Q: What is the target, and which part of it does the binder cover? The target sequence is: MTLQTGDIHALTRVYDLLLWIIPVLEKYPKTQKFLLADRIETGLLDIQDLLLQAVYTKQKLQALHQSNMRLEQIRFLIRLSKDLRFLGLKQYEHASGRVDEIGREIGGWIRHCRGRETQ
The starting binder is: SLTPEEEIVASPAYQKAKRKVERRLREKLKSLREKFLKGTGVEFSEIDDIFNKEGPGAAIIFLSKKLLEAVQ

In silico complex, binder last:
């Protein structure tokens, strides 16, 4: 399978979200940086690693499904951040929208891989 | 007008985050080159040069194309 525009779109969106969110996470209360902010940052970095792995391996679906599972955990933690008032409403809406975009890109990638498997 | 993205991108904190994220990405690309392109004549310095001049997306695309060529 050749690298497609969708593969790069998912990676680009994760990269861009990381650049935006890390400075925001640094402003979390000191006690929550270790428990909540670190988990969000690490989870997104793990998704980046999994998406890169999916580009270069034959077992793409495993890495893509793992990325989805991690992304849902991130969505929950971002919502929790808003509920605890570590994110303002605008920040939450922005982060949540970017997570949604990443999910759509991964989902499209999964469907593409499954289409090739049945053909 | 003030968007969350515009407010953050202008800051030194954003630039620090960029260096951190790019360092991890370079480390991963180096690992992938070692795993899949060792002995093919593709050196990490070539990937890193593209990364610096054209950005991480271009480096990822370059590495992908070299992997495809190596599989032939």
């Amino acid at each position: 399978m050749t690298l497609q525009t969708g593969d790069i779109h998912a990676l680009t969106r994760v990269y861009d979200l990381l650049l935006w969110i890390i400075p925001v996470l640094e402003k979390y209360p000191k006690t929550q940086k270790f428990l909540l902010a670190d988990r969000i940052e690490t989870g997104l970095l793990d998704i980046q690693d999994l998406l890169l792995q999916a580009v270069y391996t034959k077992q793409k679906l495993q890495a893509l499904h793992q990325s989805n599972m991690r992304l849902e955990q991130i969505r929950f933690l971002i919502r929790l951040s808003k509920d605890l008032r570590f994110l303002g409403l605008k920040q939450y809406e922005h982060a949540s929208g970017r997570v949604d975009e990443i999910g759509r890109e991964i989902g499209g990638w999964i469907r593409h891989c499954r289409g090739r498997e049945t053909q | 007008s003030l968007t969350p993205e515009e407010e953050i991108v202008a800051s030194p904190a954003y630039q620090k985050a960029k260096r951190k994220v790019e360092r991890r990405l370079r480390e991963k690309l180096k690992s992938l080159r070692e795993k899949f392109l060792k002995g093919t004549g593709v050196e990490f310095s070539e990937i890193d040069d593209i990364f610096n001049k054209e950005g991480p997306g271009a480096a990822i695309i370059f590495l992908s194309k070299k992997l495809l060529e190596a599989v032939q």

A: The target is a bAvd-like domain-containing protein from Desulfobacterales, and the sequence may be only one domain of it. Everything said here about structure and binding is a computer prediction; nothing has been measured at the bench. The site is mostly helical and largely greasy, with target residues Ile8, Leu11, Leu18, Leu19, Ile22, Pro23, Leu45 and Leu52 alongside the aromatic Tyr15, Trp20 and Tyr56. Target Glu41 and Asp49 add negative charge, and the loop residues Met1, Thr2 and Leu3 sit at one edge. The binder is a 72-residue minibinder that meets this surface with helices 1, 2 and 4, helix 2 making the most contacts.

Q: Start with R24Q + L68Y. Would you keep this mutant or drop it?

A: Drop it; binding is predicted to suffer. In the parent, helix 2's Arg24 packs on target Leu45 and forms salt bridges with target Asp46 and Asp49. Gln24 keeps only the Leu45 contact, and the likely cost is the lost positive charge. On helix 4, residue 68 makes only glancing contact with the target's first residues either way. The two mutations came together, so the blame can't be split yet.

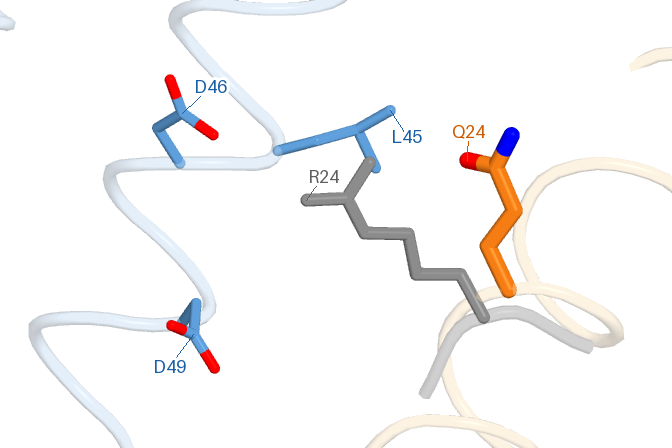
Close-up of R24Q with target Leu45, Asp46 and Asp49; the old side chain is gray, the new one orange and the target's residues blue. These views use one predicted model apiece and draw its polar contacts as dashes; only those that persist from model to model count as bonds in the text.

Q: Summarise the binding consequence of K20D + L29F + S64V, made on the same parent.

A: Strongly reduced binding, by prediction. The model can't place this mutant reliably, so its new contacts can't be read. In the parent, binder Lys20 pairs with target Glu41, Leu29 lightly touches target Leu52 and Tyr56, and Ser64 packs on target Leu3 and hydrogen-bonds to Tyr56. Asp20 would bring negative charge towards Glu41, a plausible penalty, but none of the three mutations can be singled out.

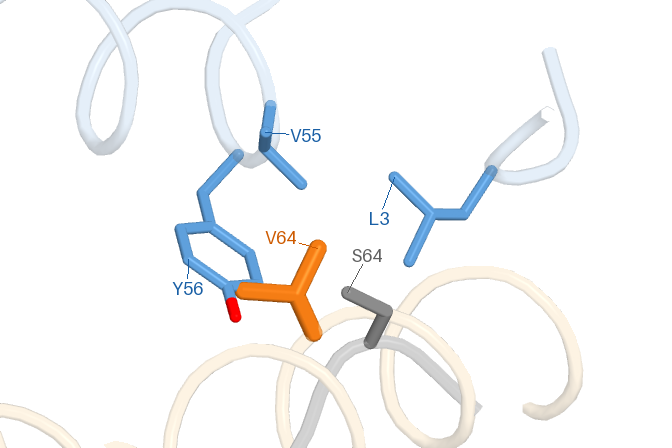
Close-up of S64V, with the mutant laid onto the earlier design's pose, near target Leu3, Val55 and Tyr56.

Q: Does K20F reduce binding to the target?

A: No, it is predicted to increase it, and this mutant becomes the parent. Lys20, on helix 2, gives up its salt bridge with target Glu41; Phe20 instead packs on target Ile22 and Leu45. A greasy ring probably suits those neighbours better than a charged chain does. Nearby, binder Arg24 loses its link to target Asp46, while Lys28 gains a salt bridge with Asp49.

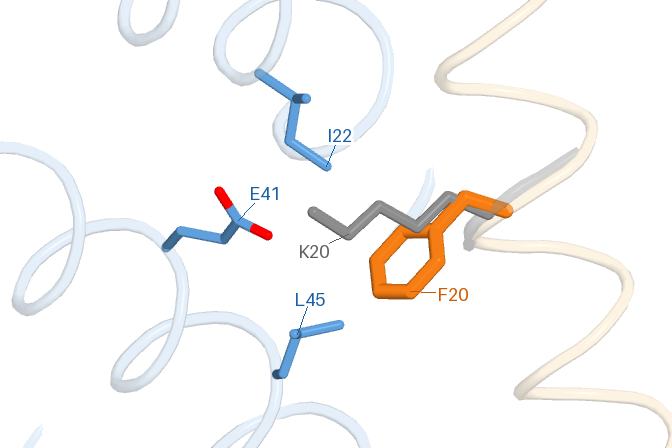
Close-up of K20F with target Ile22, Glu41 and Leu45.

Q: With Phe20 in place, would E5R + L29E hurt the binder's grip on the target?

A: Yes, it is predicted to weaken binding badly. Again the model offers no trustworthy placement for the mutant. In the parent, Glu5 on helix 1 has no lasting target contact, and Leu29 on helix 2 only brushes target Tyr56. A charge at 29, beside an aromatic neighbour, may be unwelcome, but the pair leaves the cause open.

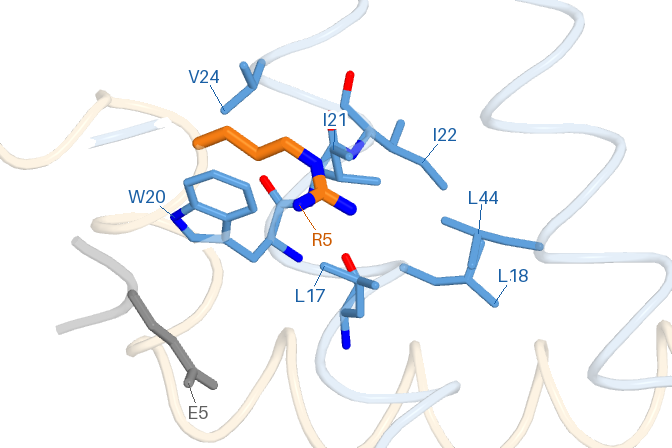
Close-up of E5R, with the mutant laid onto the earlier design's pose, near target Leu17, Leu18, Trp20, Ile21, Ile22, Val24 and Leu44.

Q: Would you keep V21I or drop it?

A: Drop it; the prediction is weaker binding. Val21 sits mid-helix 2 against target Tyr15, Leu18 and Leu19. Ile21 keeps all three and adds Ile22, yet elsewhere Ile60 loses its backbone hydrogen bond to target Tyr56 and Leu63 loses its packing there. Perhaps the extra bulk disturbs the fit.

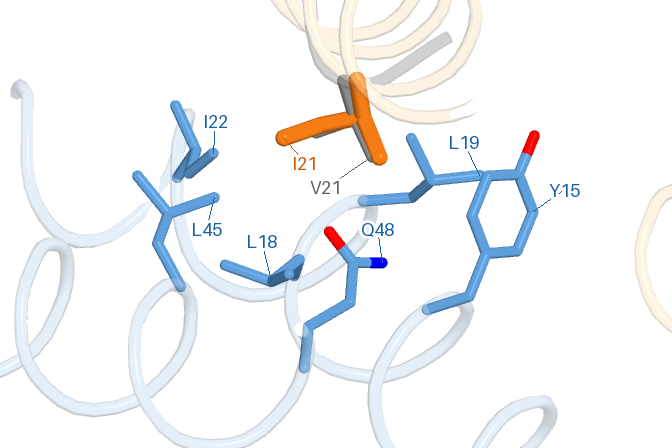
Close-up of V21I with target Tyr15, Leu18, Leu19, Ile22, Leu45 and Gln48.

Q: Summarise the binding consequence of R24H.

A: Reduced binding, as modelled. Arg24 in the parent packs on target Leu45 and forms a salt bridge with target Asp49. His24 still packs on Leu45 but has only a hydrogen bond to Asp49. The likely reason is that histidine is shorter and less reliably charged, a poorer partner for an aspartate.

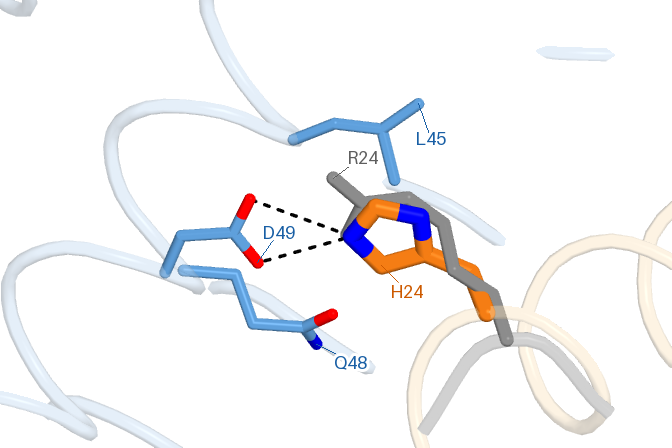
Close-up of R24H with target Leu45, Gln48 and Asp49.

Q: Does P4R + L63R + L68F reduce binding to the target?

A: Yes, by a wide margin in the predictions. Pro4 had packed on target His94 and Leu63 on target Tyr56; neither arginine makes a lasting contact. Residue 68 has none before or after. Binder Phe36 gains Tyr56, but Lys28's salt bridge with Asp49 and Ile60's backbone hydrogen bond to Tyr56 disappear. Trading greasy side chains for charged ones probably hurts, though the three mutations aren't separated.

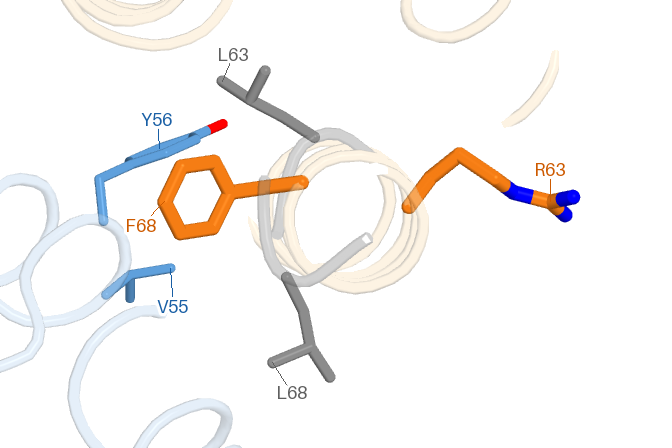
Close-up of L63R and L68F near target Val55 and Tyr56, with the old binder laid onto the new pose.

Q: Would E5Q + I60L hurt the binder's grip on the target?

A: Yes, it is expected to weaken binding. Gln5 gains a hydrogen bond to target His94. On helix 4, though, Ile60 had packed on target Leu11 and Leu52 and made a backbone hydrogen bond to Tyr56; Leu60 keeps only Leu11. Binder Phe36 picks up Tyr56 as Leu63 loses it, and Leu68 gains target Leu3. The losses at 60 may outweigh the gains, but the mutations were made together.

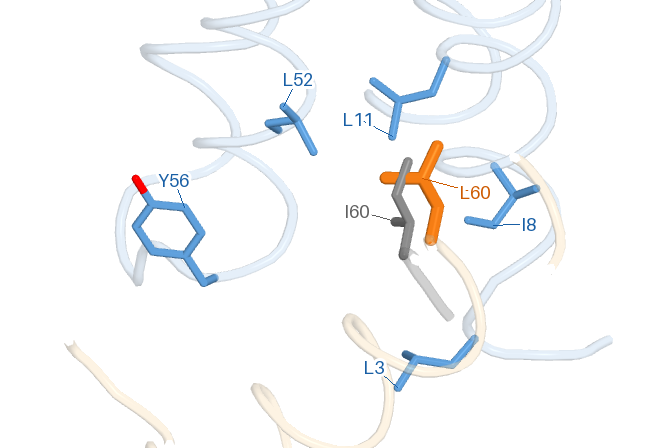
Close-up of I60L with target Leu3, Ile8, Leu11, Leu52 and Tyr56.

Q: Would you keep A13V or drop it?

A: Drop it; binding is predicted to suffer heavily. Ala13, near the start of helix 2, packs on target Pro23, and so does Val13. The local contact therefore doesn't explain the result. Farther off, Ile60 and Leu63 lose their contacts with target Tyr56, while Phe36 gains one. The added bulk may not fit against Pro23.

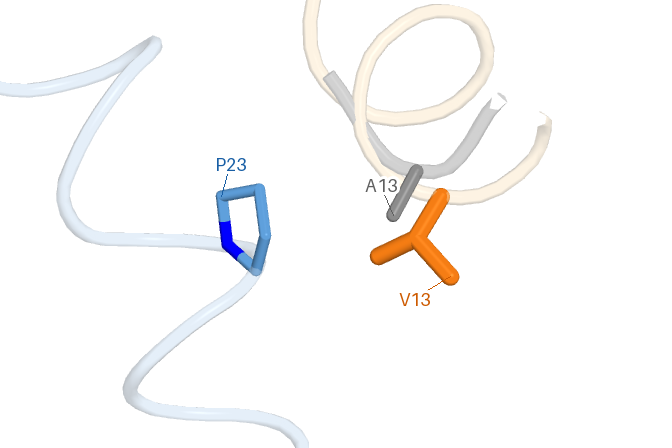
Close-up of A13V with target Pro23.

Q: Summarise the binding consequence of A17S.

A: Markedly reduced binding, in the model's view. Ala17, one helical turn on from Ala13, packs on target Ile22 and Pro23; Ser17 keeps only Pro23. Ile60 and Leu63 again lose their contacts with Tyr56. A polar hydroxyl is probably a poor match for this greasy patch.

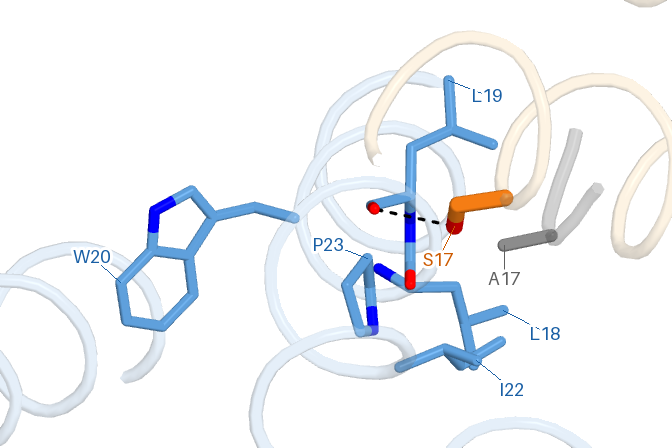
Close-up of A17S with target Leu18, Leu19, Trp20, Ile22 and Pro23.

Q: Does E22N reduce binding to the target?

A: No, it is predicted to increase it, and Asn22 joins Phe20 in the new parent. Both Glu22 and Asn22, on helix 2, hydrogen-bond to target Tyr15 and pack on it, so the direct contacts don't show why. Binder Leu29 and Leu32 do gain packing on target Leu52. Shedding a negative charge may help, but that is only a guess.

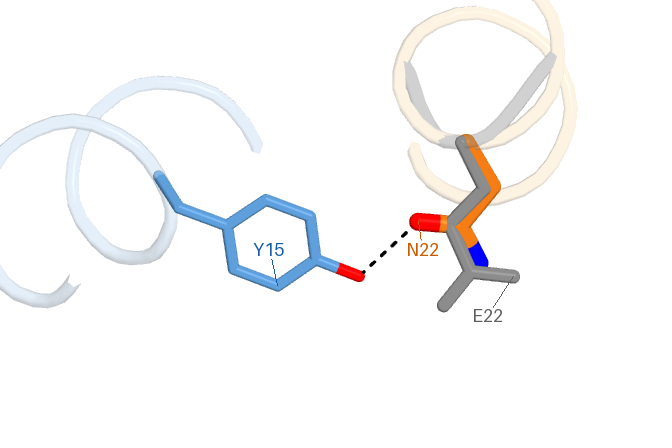
Close-up of E22N with target Tyr15.

Q: Would F36Y + L63Q + L67Y hurt the binder's grip on the target?

A: No, the prediction is that it improves it, so all three mutations carry forward. Phe36 and Leu63 had no lasting contact in this parent. Tyr36, on helix 2, now packs on target Tyr56 and hydrogen-bonds to Gln53, while Gln63, on helix 4, hydrogen-bonds to Tyr56. Residue 67 packs on Tyr56 both ways. Leu29, Leu32 and Ile60 each lose a greasy contact, whereas Leu25 gains Tyr15 and Leu68 gains Leu3. Added polar groups probably suit this mixed patch, but the credit is shared.

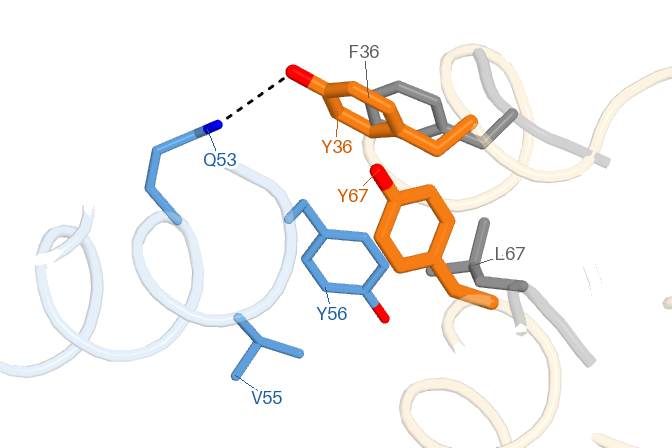
Close-up of F36Y and L67Y with target Gln53, Val55 and Tyr56.

Q: Would you keep Q63L + Y67E or drop it?

A: Drop it; predicted binding falls sharply. Leu63 swaps the hydrogen bond to target Tyr56 for packing, and Glu67 still packs on Tyr56. Leu68 loses target Leu3, although Lys28 gains Leu52 and Ile60 gains Leu11. Replacing an aromatic ring with a charged chain at 67 is a likely cost, but the two mutations can't be told apart.

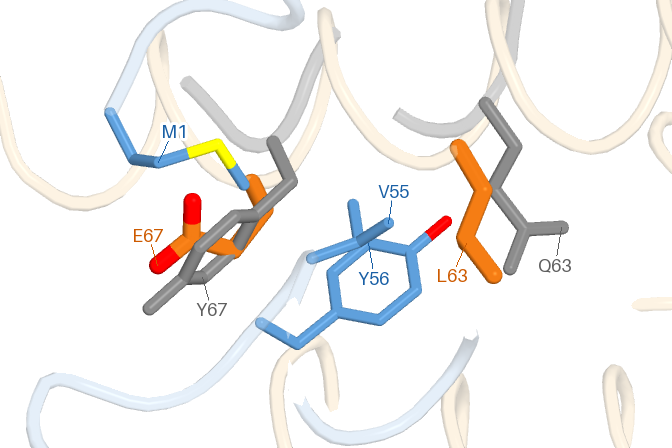
Close-up of Q63L and Y67E with target Met1, Val55 and Tyr56.

Q: Summarise the binding consequence of L68Y, this time alone.

A: Essentially unaltered binding, by prediction, so the parent stays. Leu68, on helix 4, packs on target Leu3; Tyr68 packs on Met1 and Thr2 instead. Lys28 loses its salt bridge with Asp49. The edge of the site seems to accept either greasy side chain. That makes R24Q the likelier culprit in the earlier pair, though the parent has changed since.

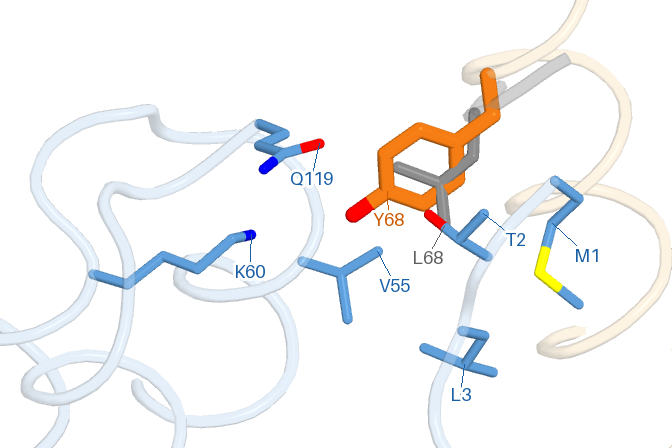
Close-up of L68Y with target Met1, Thr2, Leu3, Val55, Lys60 and Gln119.

Q: Does T3S reduce binding to the target?

A: No, predicted binding holds, with no gain to carry forward. Residue 3 lies in the loop before helix 1 and has no lasting target contact as Thr or Ser. A small, conservative swap away from the interface would be expected to matter little.

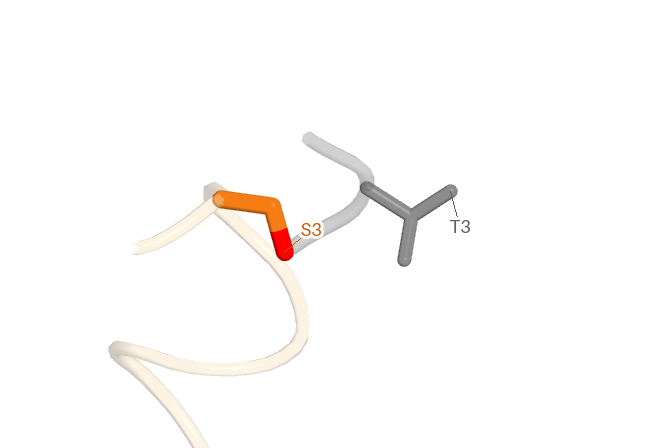
Close-up of T3S, with the old binder laid onto the new pose and no target residue close enough to be drawn.

Q: Would L29F, on its own, hurt the binder's grip on the target?

A: Yes, it is predicted to weaken binding. Leu29 and Phe29 both graze target Leu52, so the direct contact explains little. Ile60 gains Leu11, but Leu68 loses Leu3. The larger ring may simply be awkward at this margin of helix 2.

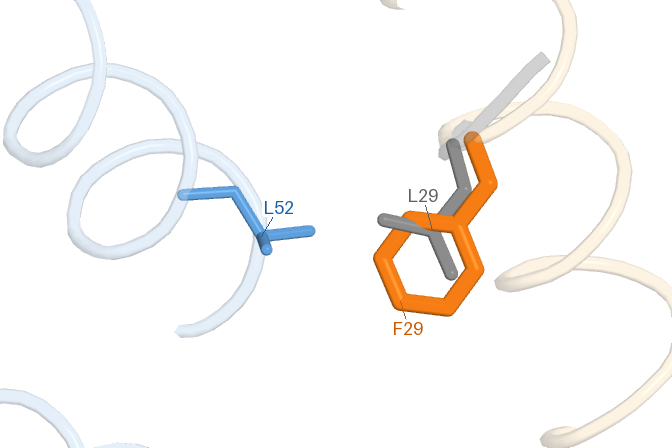
Close-up of L29F with target Leu52.

Q: Would you keep P4L + Y14M or drop it?

A: Either way; predicted binding barely shifts, and the parent stays. Residue 4 has no lasting contact before or after. Tyr14, on helix 2, packs on target Leu19, whereas Met14 only skims Leu19 and Pro23. Salt bridges from Glu5 to Arg98 and from Lys28 to Asp49 are lost, while Arg24 gains a hydrogen bond to Leu45's backbone and Lys28 packs on Leu52. These gains and losses may roughly cancel.

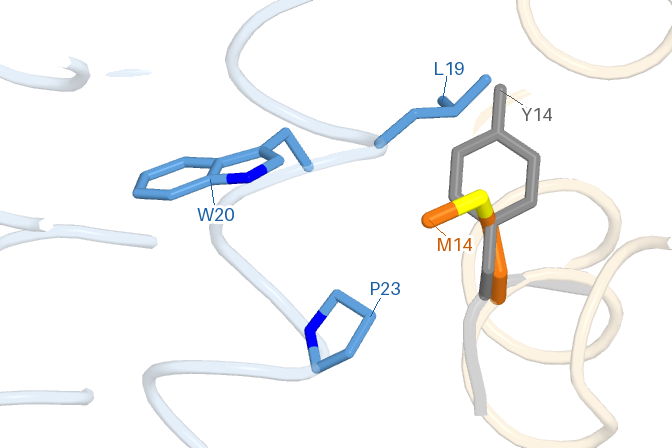
Close-up of Y14M with target Leu19, Trp20 and Pro23.

Q: Summarise the binding consequence of I8F + G57M.

A: Enhanced binding, as predicted, and both mutations enter the parent. On helix 1, Phe8 packs on target Trp20 and Pro23, just as Ile8 did. On helix 4, Gly57 touches nothing, while Met57 packs on target Leu11 and Thr12. Ser64 also gains Leu3, though Glu5 loses its salt bridge with Arg98. More greasy surface is the likely benefit, without saying which mutation supplies it.

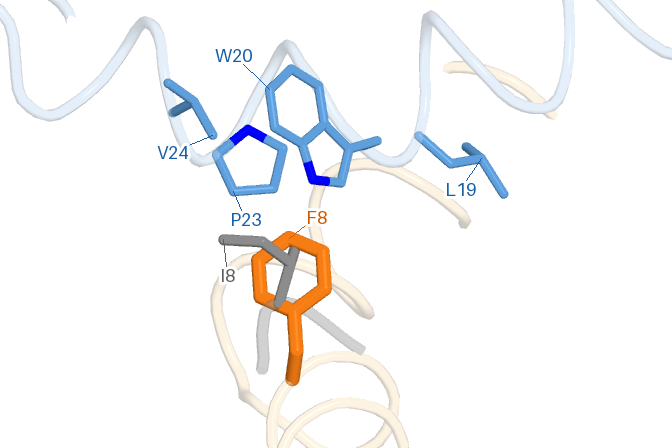
Close-up of I8F with target Leu19, Trp20, Pro23 and Val24.

Q: Does K65V + Y67F reduce binding to the target?

A: No, predicted binding stays about level, and the parent is kept. Residue 65 grazes target Leu3 either way. Tyr67 packs on target Tyr56 and its side chain hydrogen-bonds to that residue's backbone; Phe67 keeps just the packing. The aromatic ring probably matters more than the hydroxyl, unless K65V hides a small loss.

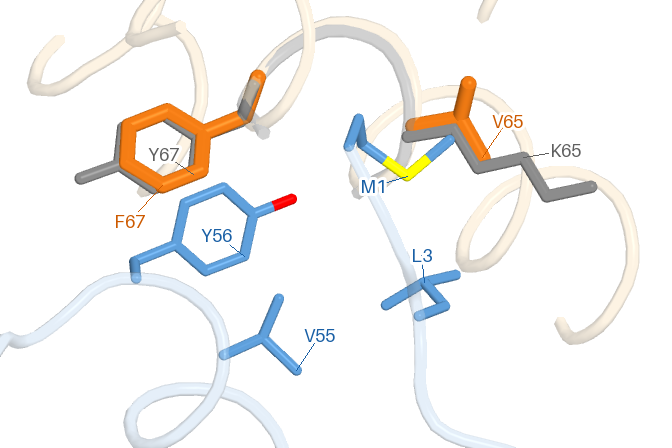
Close-up of K65V and Y67F with target Met1, Leu3, Val55 and Tyr56.

Q: Which design stands as the overall best?

A: The I8F + G57M mutant, which also carries K20F, E22N, F36Y, L63Q and L67Y. It is predicted to bind far better than the starting design, and its modelled interface is confident. Its sequence is: SLTPEEEFVASPAYQKAKRFVNRRLREKLKSLREKYLKGTGVEFSEIDDIFNKEGPMAAIIFQSKKYLEAVQ

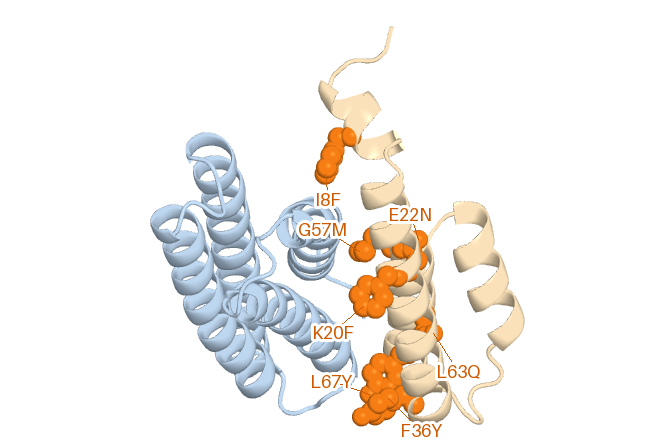
The whole final complex, with the target pale blue, the binder pale orange and the side chains that differ from the start shown as orange spheres.

Q: What does this target want from a binder?

A: The predictions favor a long helix 2 laid along the greasy groove. Position 20 wants an aromatic side chain against target Ile22 and Leu45. Positions 13 and 17 want alanine: valine at 13 and serine at 17 both cost heavily. Val21 is preferred to isoleucine, and Leu29 to phenylalanine. Position 24 wants arginine, for its charge near Asp49; histidine falls short, and glutamine probably does too. Asparagine beats glutamate at 22, for reasons the contacts leave unclear.

Around target Tyr56, the favored set is Tyr36, Gln63 and an aromatic at 67, where Tyr and Phe look interchangeable. Their separate shares are unknown. Phe8 and Met57 add greasy contact near Trp20, Pro23 and Leu11, but they too were tested only as a pair. Position 68 accepts Leu or Tyr, and position 3 is tolerant.

What to avoid is extra bulk or polarity where helix 2 sits close to Pro23, and the loss of Arg24's charge. Charged side chains at 29, 63 and 67 also look risky, although each was tried only alongside other mutations.